# Designing a minibinder for molybdopterin-guanine dinucleotide biosynthesis protein B

Target, from a Clostridiaceae bacterium: MRQIPAISIMGWSGSGKTTLIEKLIPILHRRQIRVGILKHDGHDFEMDHPGKDTWRFSQAGAEVVAISSGRQAAVLENRELELNDLLHRIRDVDLILVEGYKASDLPRIEVHRLANNKPLSTDPDGLAALVTDADIQTTTPCFALDDAQGVAALICHLAGLEQKPFLAE

Starting binder, 63 residues: MKDKKYKIKPKDKDEEFKKILEKLAKDPEFYKLVSFFWADENTIYFIFKRKDDKDLVIRVELE

Modelled complex:
């Protein structure tokens, strides 16, 4: 089985990383590219609600709780997993976009916004691309904040994904 | 991405693509076309690999 390509989308809070990812998903879907998303949150998170059966099983000590319906499935693992473990758990997609992993060896795309009043979080020459409204001198590919199509084009290239016929809107 | 956007007429697109590729082939930093991506019926992105192993992305719009 070939490893699913993964690309990191990074930037300071408020830079627009989530907005860019939200625009990329439908663009990639129109090219028949199935997308997985991996988000790193440095704090505890809750995707289940107190009182639900699945929550009660977790509280009783289950390390893994799974649930399915006719439309969705979810698996909750009550243990710490590292990036590579998480990447291997995401299957049946063609591409994984990773939000929030600065220390990864993945190709990195940084989103930067002048109005956020933060410097670039990393050396632009080490990025696969920079998405920004600033005029930055670098040989790294740069895209305007509203150029999600251009970013998608580069992502497909980086991931080795062939262009498929787009679906007319 | 200055000088990375082109606008061309649809009936001349093959000749205009050839002109763009020939111009870029003369650039000492240029290496080769490695990929392309149609954004919509009127917009294509070309991806080139540069001699310094960086990517160069060119947006071409049909008028």
């Amino acid at each position: 089985m070939r490893q699913i390509p993964a690309i990191s989308i990074m930037g300071w809070s408020g830079s627009g990383k989530t907005t860019l990812i939200e625009k990329l998903i439908p663009i990639l879907h129109r090219r028949q590219i199935r997308v997985g998303i991996l988000k790193h949150d440095g704090h505890d998170f809750e995707m289940d609600h107190p009182g639900k059966d699945t929550w009660r099983f977790s509280q009783a000590g289950a390390e893994v709780v799974a649930i399915s319906s006719g439309r969705q499935a979810a698996v909750l693992e009550n243990r710490e997993l590292e990036l590579n473990d998480l990447l291997h758990r995401i299957r049946d997609v063609d591409l994984i976009l990773v939000e929030g992993y600065k220390a990864s060896d993945l190709p990195r795309i940084e989103v930067h916004r002048l109005a956020n009043n933060k410097p670039l979080s990393t050396d632009p020459d080490g990025l696969a691309a920079l998405v920004t409204d600033a005029d930055i001198q670098t040989t790294t590919p740069c895209f305007a904040l509203d150029d999600a199509q251009g970013v998608a084009a580069l992502i497909c290239h980086l991931a080795g994904l062939e262009q498929k016929p787009f679906l007319a809107e | 991405m200055k000088d990375k956007k082109y606008k061309i007429k649809p009936k001349d697109k093959d000749e205009e693509f050839k002109k763009i590729l020939e111009k870029l082939a003369k650039d000492p930093e240029f290496y080769k076309l490695v990929s392309f991506f149609w954004a919509d019926e009127n917009t294509i992105y070309f991806i080139f690999k540069r001699k310094d192993d960086k990517d160069l992305v060119i947006r071409v719009e049909l008028e």

The target site includes a helical surface running from Q149 to L158, with R30 and R31 on another helix alongside. Loops supply T138 through F143, D147, Q163 and F166.

All structures and outcomes here come from a structural model, so they are plausible predictions that no measurement has confirmed. Each candidate is made from, and compared with, the best design so far, called the incumbent.

## The sheet against the target's helices

The first candidate combines I47E and D55P, and predicted affinity declines sharply. In the incumbent, I47 on strand 3 rests against target A153 and H157, while D55 on strand 4 touches target L154 and hydrogen-bonds to H157. The variant cannot be placed reliably. Burying a charge and putting proline in a strand could each be costly.

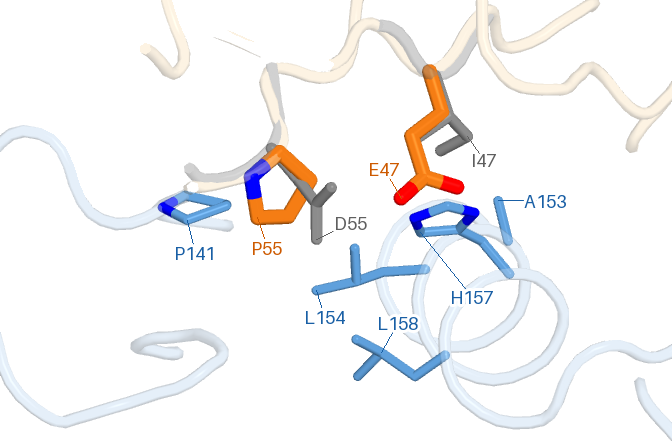
I47E and D55P, laid onto the earlier pose near target A153, L154 and H157, with old side chains gray, new ones orange and target residues blue. The close-ups each come from a single predicted structure, whose polar contacts are dashed; only those that persist from model to model count as bonds in the text.

The expected effect of F37M with E41Y is detrimental. From strand 2, the F37 ring contacts target R31, A152, A153, C156 and Q163, and loop residue E41 lies against target F166. Flexible methionine may fill the ring's space poorly, but the changes come together and the variant's pose is uncertain.

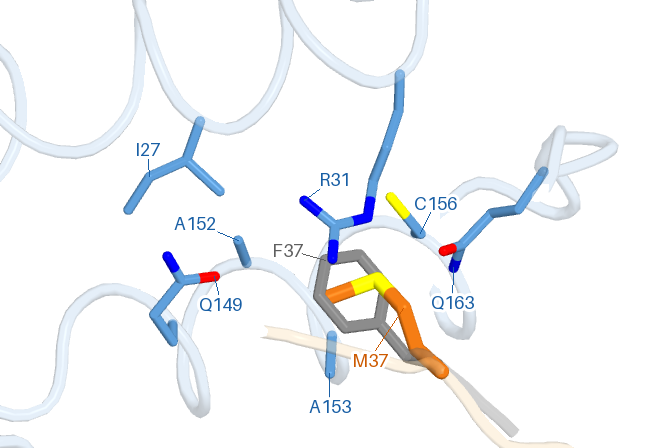
F37M near target R31, A153, C156 and Q163.

With Y45S and I47S, affinity is estimated to be far below the incumbent's. Y45, on strand 3, covers target D147, Q149, G150 and A153, and hydrogen-bonds to D147 and the G150 backbone. No dependable pose emerges. Two small serines probably leave the helix surface uncovered.

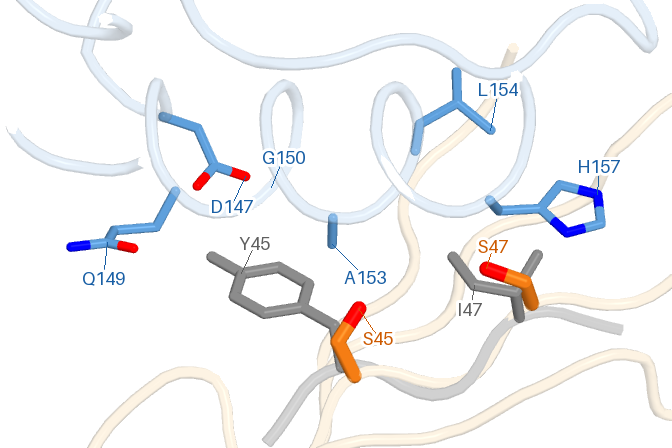
Y45S and I47S, laid onto the earlier pose near target D147, G150, A153 and H157.

As for D40M, the model predicts looser binding. D40, on strand 2, only grazes target R31 and F166, and the methionine variant has no clear placement. Such marginal contacts do not explain the decline.

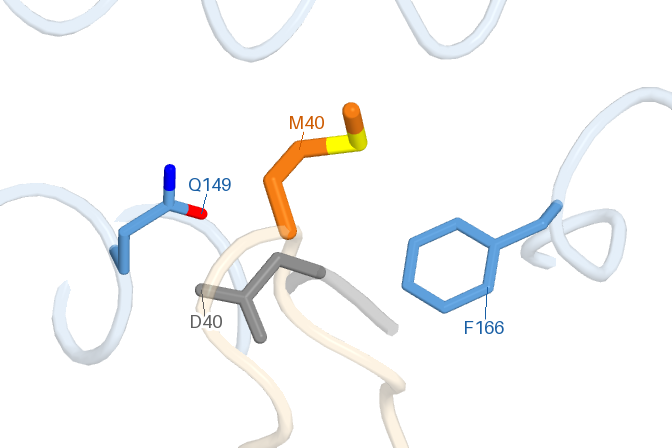
D40M near target Q149 and F166.

## The N-terminus and the target's T138–F143 loop

The binder bearing D3V is predicted to engage the target far more tightly. D3, in the N-terminal loop, has no steady partner, whereas V3 lies against target F143 and forms a backbone hydrogen bond with C142. Binder M1 also gains backbone bonds to target T138, T140 and C142. A nonpolar side chain beside F143 apparently helps the tail settle along this loop. This candidate becomes the incumbent.

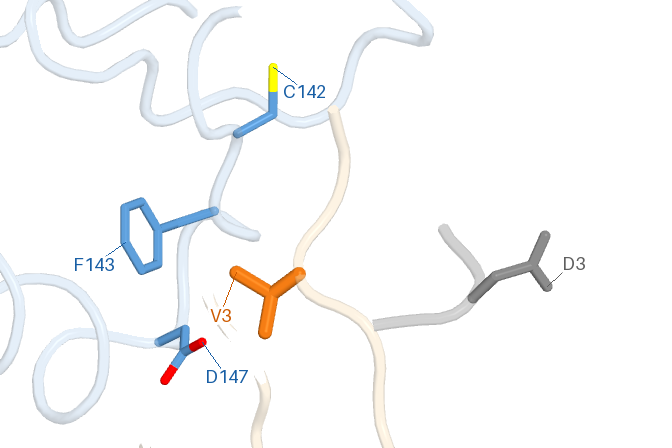
D3V near target C142, F143 and D147, with the old binder laid onto the new pose.

Given K2Y, modelled binding drops steeply. K2 brushes target D135 and C142, and Y2 merely brushes T140 and P141. Binder V3 loses its bond to C142 and binder I47 leaves target L154, although binder R59 gains a salt bridge to target D147. The bulky ring may unsettle the tail.

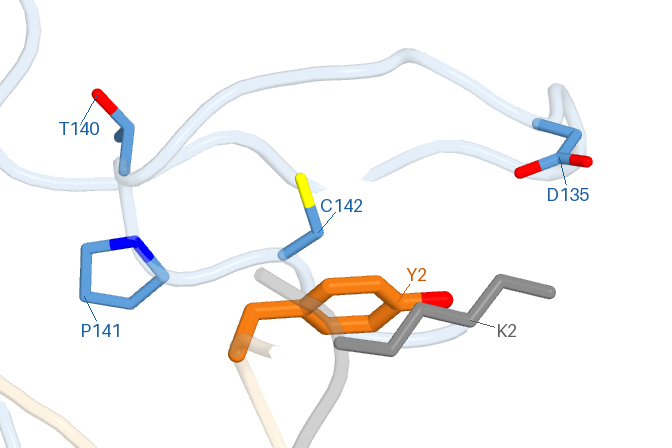
K2Y near target D135, T140, P141 and C142.

## Strand 2 and the binder's flanks

F37T with R50K brings a large decline in predicted affinity. Of the ring's target partners, R31, A152, A153 and C156, threonine keeps only A153. Position 50, on strand 3, skims target T139 either way. Binder W38 also loses its backbone bond to target R31, and binder K54 its bond to target T140. The missing ring is the likelier cause, though it is not isolated.

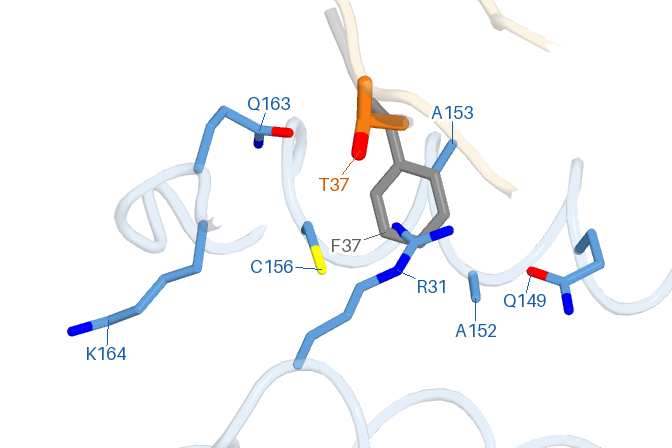
F37T near target R31, A152, A153 and C156.

M1R is expected to be detrimental. Arginine retains the first residue's backbone bonds to target T138, T140 and C142, so the contacts leave this result unexplained.

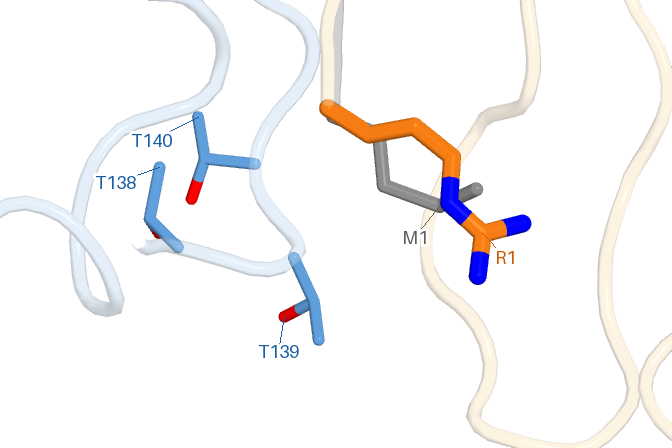
M1R near target T138, T139 and T140.

The S35Q variant's affinity is estimated to be lower than the incumbent's. S35, on strand 2, sits against target H157, while the longer glutamine makes only glancing contact with H157 and L161. Binder F37 trades target A152 for H157. A small residue seems to fit better here.

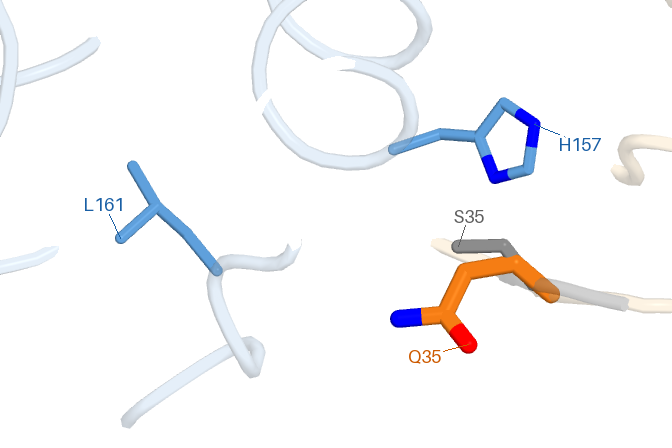
S35Q near target H157 and L161.

For F36L with A39I, both on strand 2, predicted binding is about the same, and the incumbent stays. Either residue at 36 hardly reaches target Q163. I39 keeps alanine's contact with target Q149 and adds I27, but lacks its backbone bond to R31. Binder F37 also loses target A152, so gains and losses may cancel.

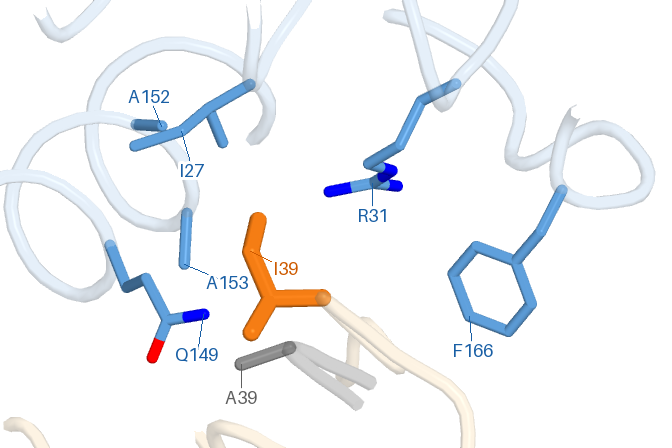
A39I near target I27, R31 and Q149.

The binder bearing F37T and K54S is expected to engage the target far less tightly. T37 touches target R31 and A153 but misses A152 and C156, and binder W38 again loses its bond to R31. On strand 4, K54 hydrogen-bonds to target T140 and the D125 backbone, whereas S54 only rests against T139. Either shortened side chain could be responsible.

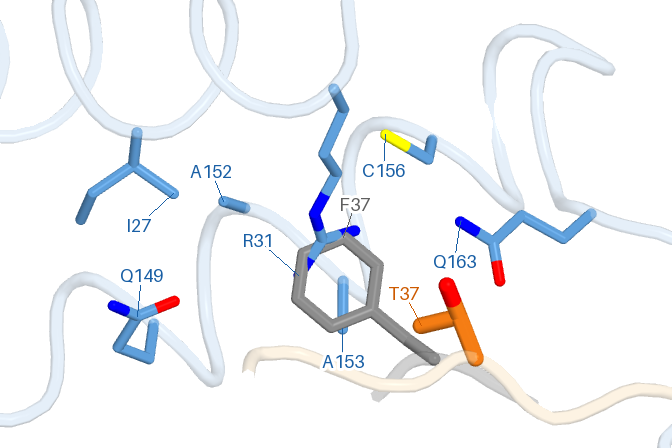
F37T near target R31, A153 and C156.

## Across the face of the sheet

Given Y45A alone, predicted binding drops sharply, and the model finds no trustworthy pose. Alanine has neither the ring that covers target Q149, G150 and A153 nor the hydroxyl available to bond with D147 and G150. Glycine and alanine leave a flat patch on a helix, which probably suits a broad aromatic partner.

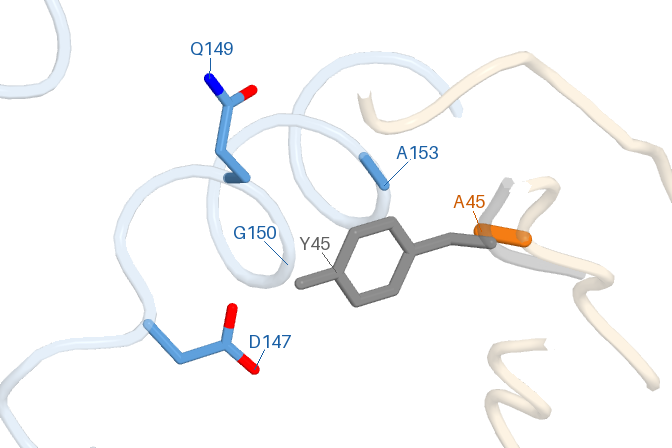
Y45A, laid onto the earlier pose near target D147, Q149, G150 and A153.

K54E gives a steep decline in computed affinity, with no reliable placement. Lysine donates hydrogen bonds, here to target T140 and the D125 backbone. Glutamate cannot donate them and brings negative charge toward an aspartate, a plausible reason for the loss.

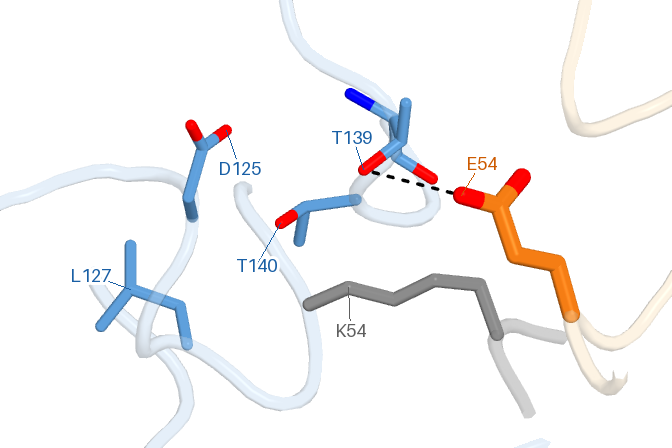
K54E near target D125, L127, T139 and T140.

V34M is expected to have essentially no effect, and it is not kept. At this strand 2 position, methionine leans on target H157 as valine does, although neighboring binder S35 loses that contact. The extra length finds no new partner.

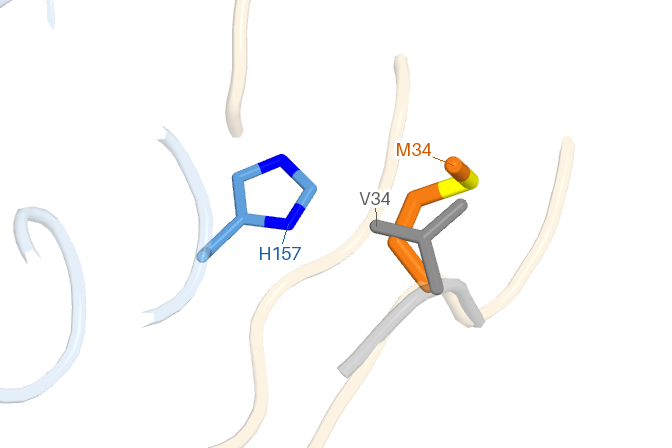
V34M beside target H157.

With A39V and V57L, affinity is estimated to be higher than the incumbent's. V39 still touches target Q149 but gives up the backbone bond to R31. On strand 4, V57 contacts only target F143, while L57 also reaches P141 and L154. Binder R50 and D52 engage target T139, though binder V3 loses its bond to C142. Better filling of a nonpolar groove by leucine is an attractive explanation, but neither change is tested alone. Both are carried forward.

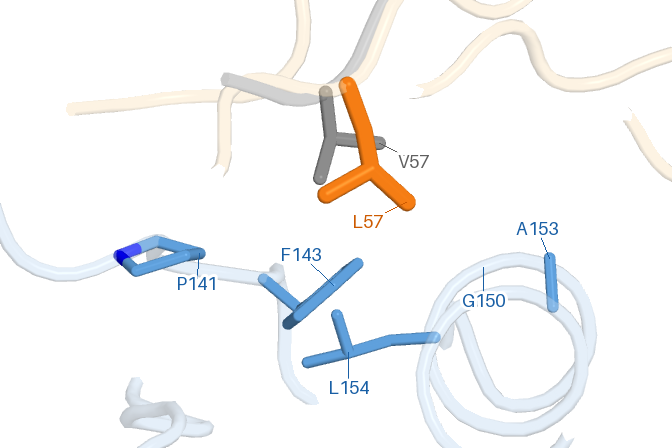
V57L near target P141, F143 and L154.

For Y45R, the model predicts much looser binding and offers no convincing pose. Arginine could in principle pair with target D147, yet it lacks tyrosine's broad ring over G150 and A153. Together with the serine and alanine variants, this suggests that the patch needs tyrosine's shape as well as polar bonding.

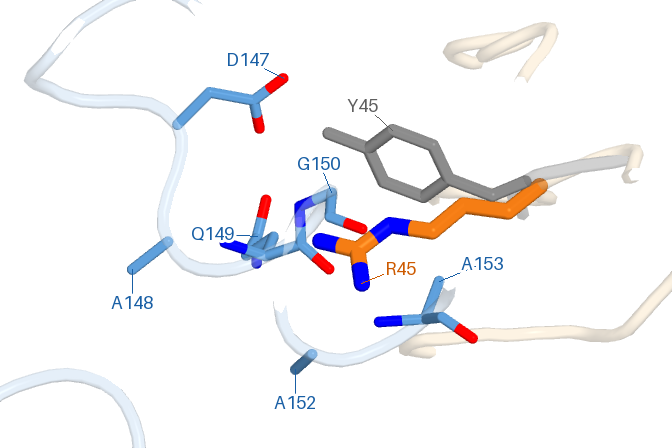
Y45R, laid onto the earlier pose near target D147, G150 and A153.

## The contacts at F143 and H157

The binder bearing V3P is predicted to engage the target more tightly. Proline keeps valine's contact with target F143, and binder K2 now rests against target C142, while binder M1 and E41 lose side contacts with target T139 and F166, respectively. Proline is also nonpolar, and its restricted backbone may hold the tail in a suitable shape. This candidate becomes the incumbent.

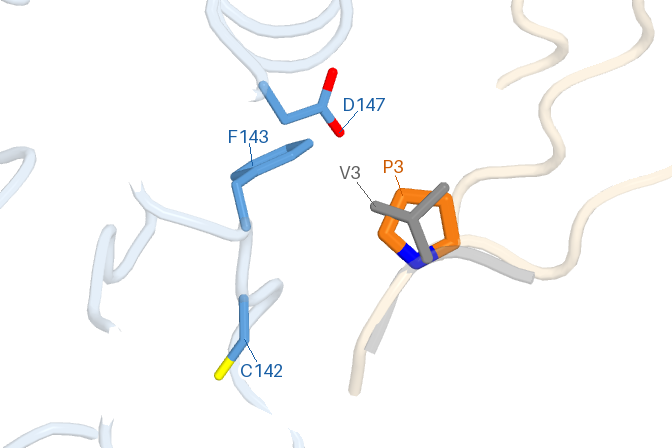
V3P near target C142, F143 and D147.

Given V34L, modelled binding drops, so the incumbent stays. Leucine still touches target H157, but binder D55 loses its hydrogen bond to that histidine, and binder S35 switches from resting against it to hydrogen-bonding with it. Since methionine is tolerated in an earlier design, leucine's branching is a likelier problem than its size.

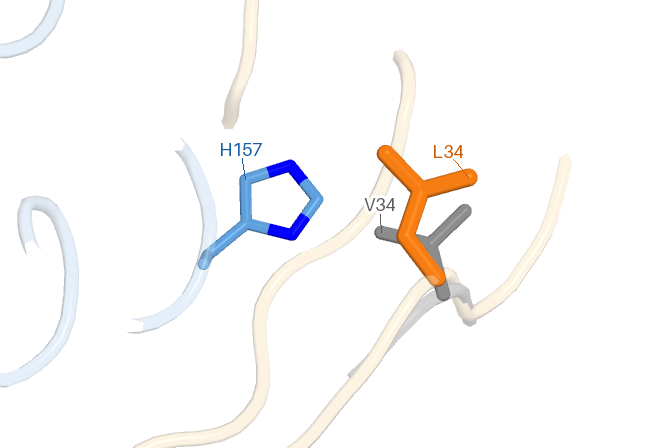
V34L beside target H157.

## The complex as a whole

The best design carries D3P (by way of valine), A39V and V57L, and is predicted to bind far more tightly than the start, with a confidently modelled interface.

Final binder: MKPKKYKIKPKDKDEEFKKILEKLAKDPEFYKLVSFFWVDENTIYFIFKRKDDKDLLIRVELE

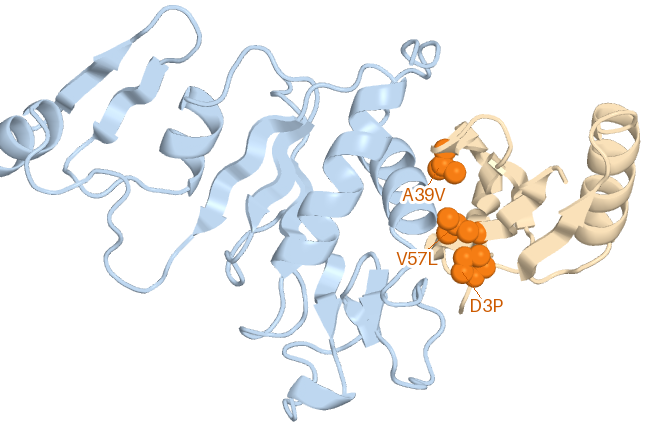
The final complex, with the target pale blue, the binder pale orange and side chains that differ from the start as orange spheres.

## What this target wants

Along the target's T138–F143 loop, the predictions favor a binder tail that pairs backbone to backbone. They prefer methionine to arginine at binder position 1, lysine to tyrosine at 2, and a compact nonpolar residue at 3, with proline ahead of valine and aspartate last. Nearby, they favor lysine at 54 to donate hydrogen bonds around target D125 and T140. Leucine at 57, against target F143 and L154, is favored in combination with valine at 39.

On the target's helices, they favor tyrosine at binder position 45, covering G150 and A153 while bonding to D147. Phenylalanine at 37, between target R31 and C156, also appears important. Around target H157, they support binder V34 (or methionine), a small S35, nonpolar I47 and hydrogen-bonding D55. The evidence for 37, 47 and 55 comes only from paired changes.

The predictions argue against shrinking the aromatic residues at 37 and 45, arginine at 45, negative charge at 54, leucine at 34, glutamine at 35 and methionine at 40.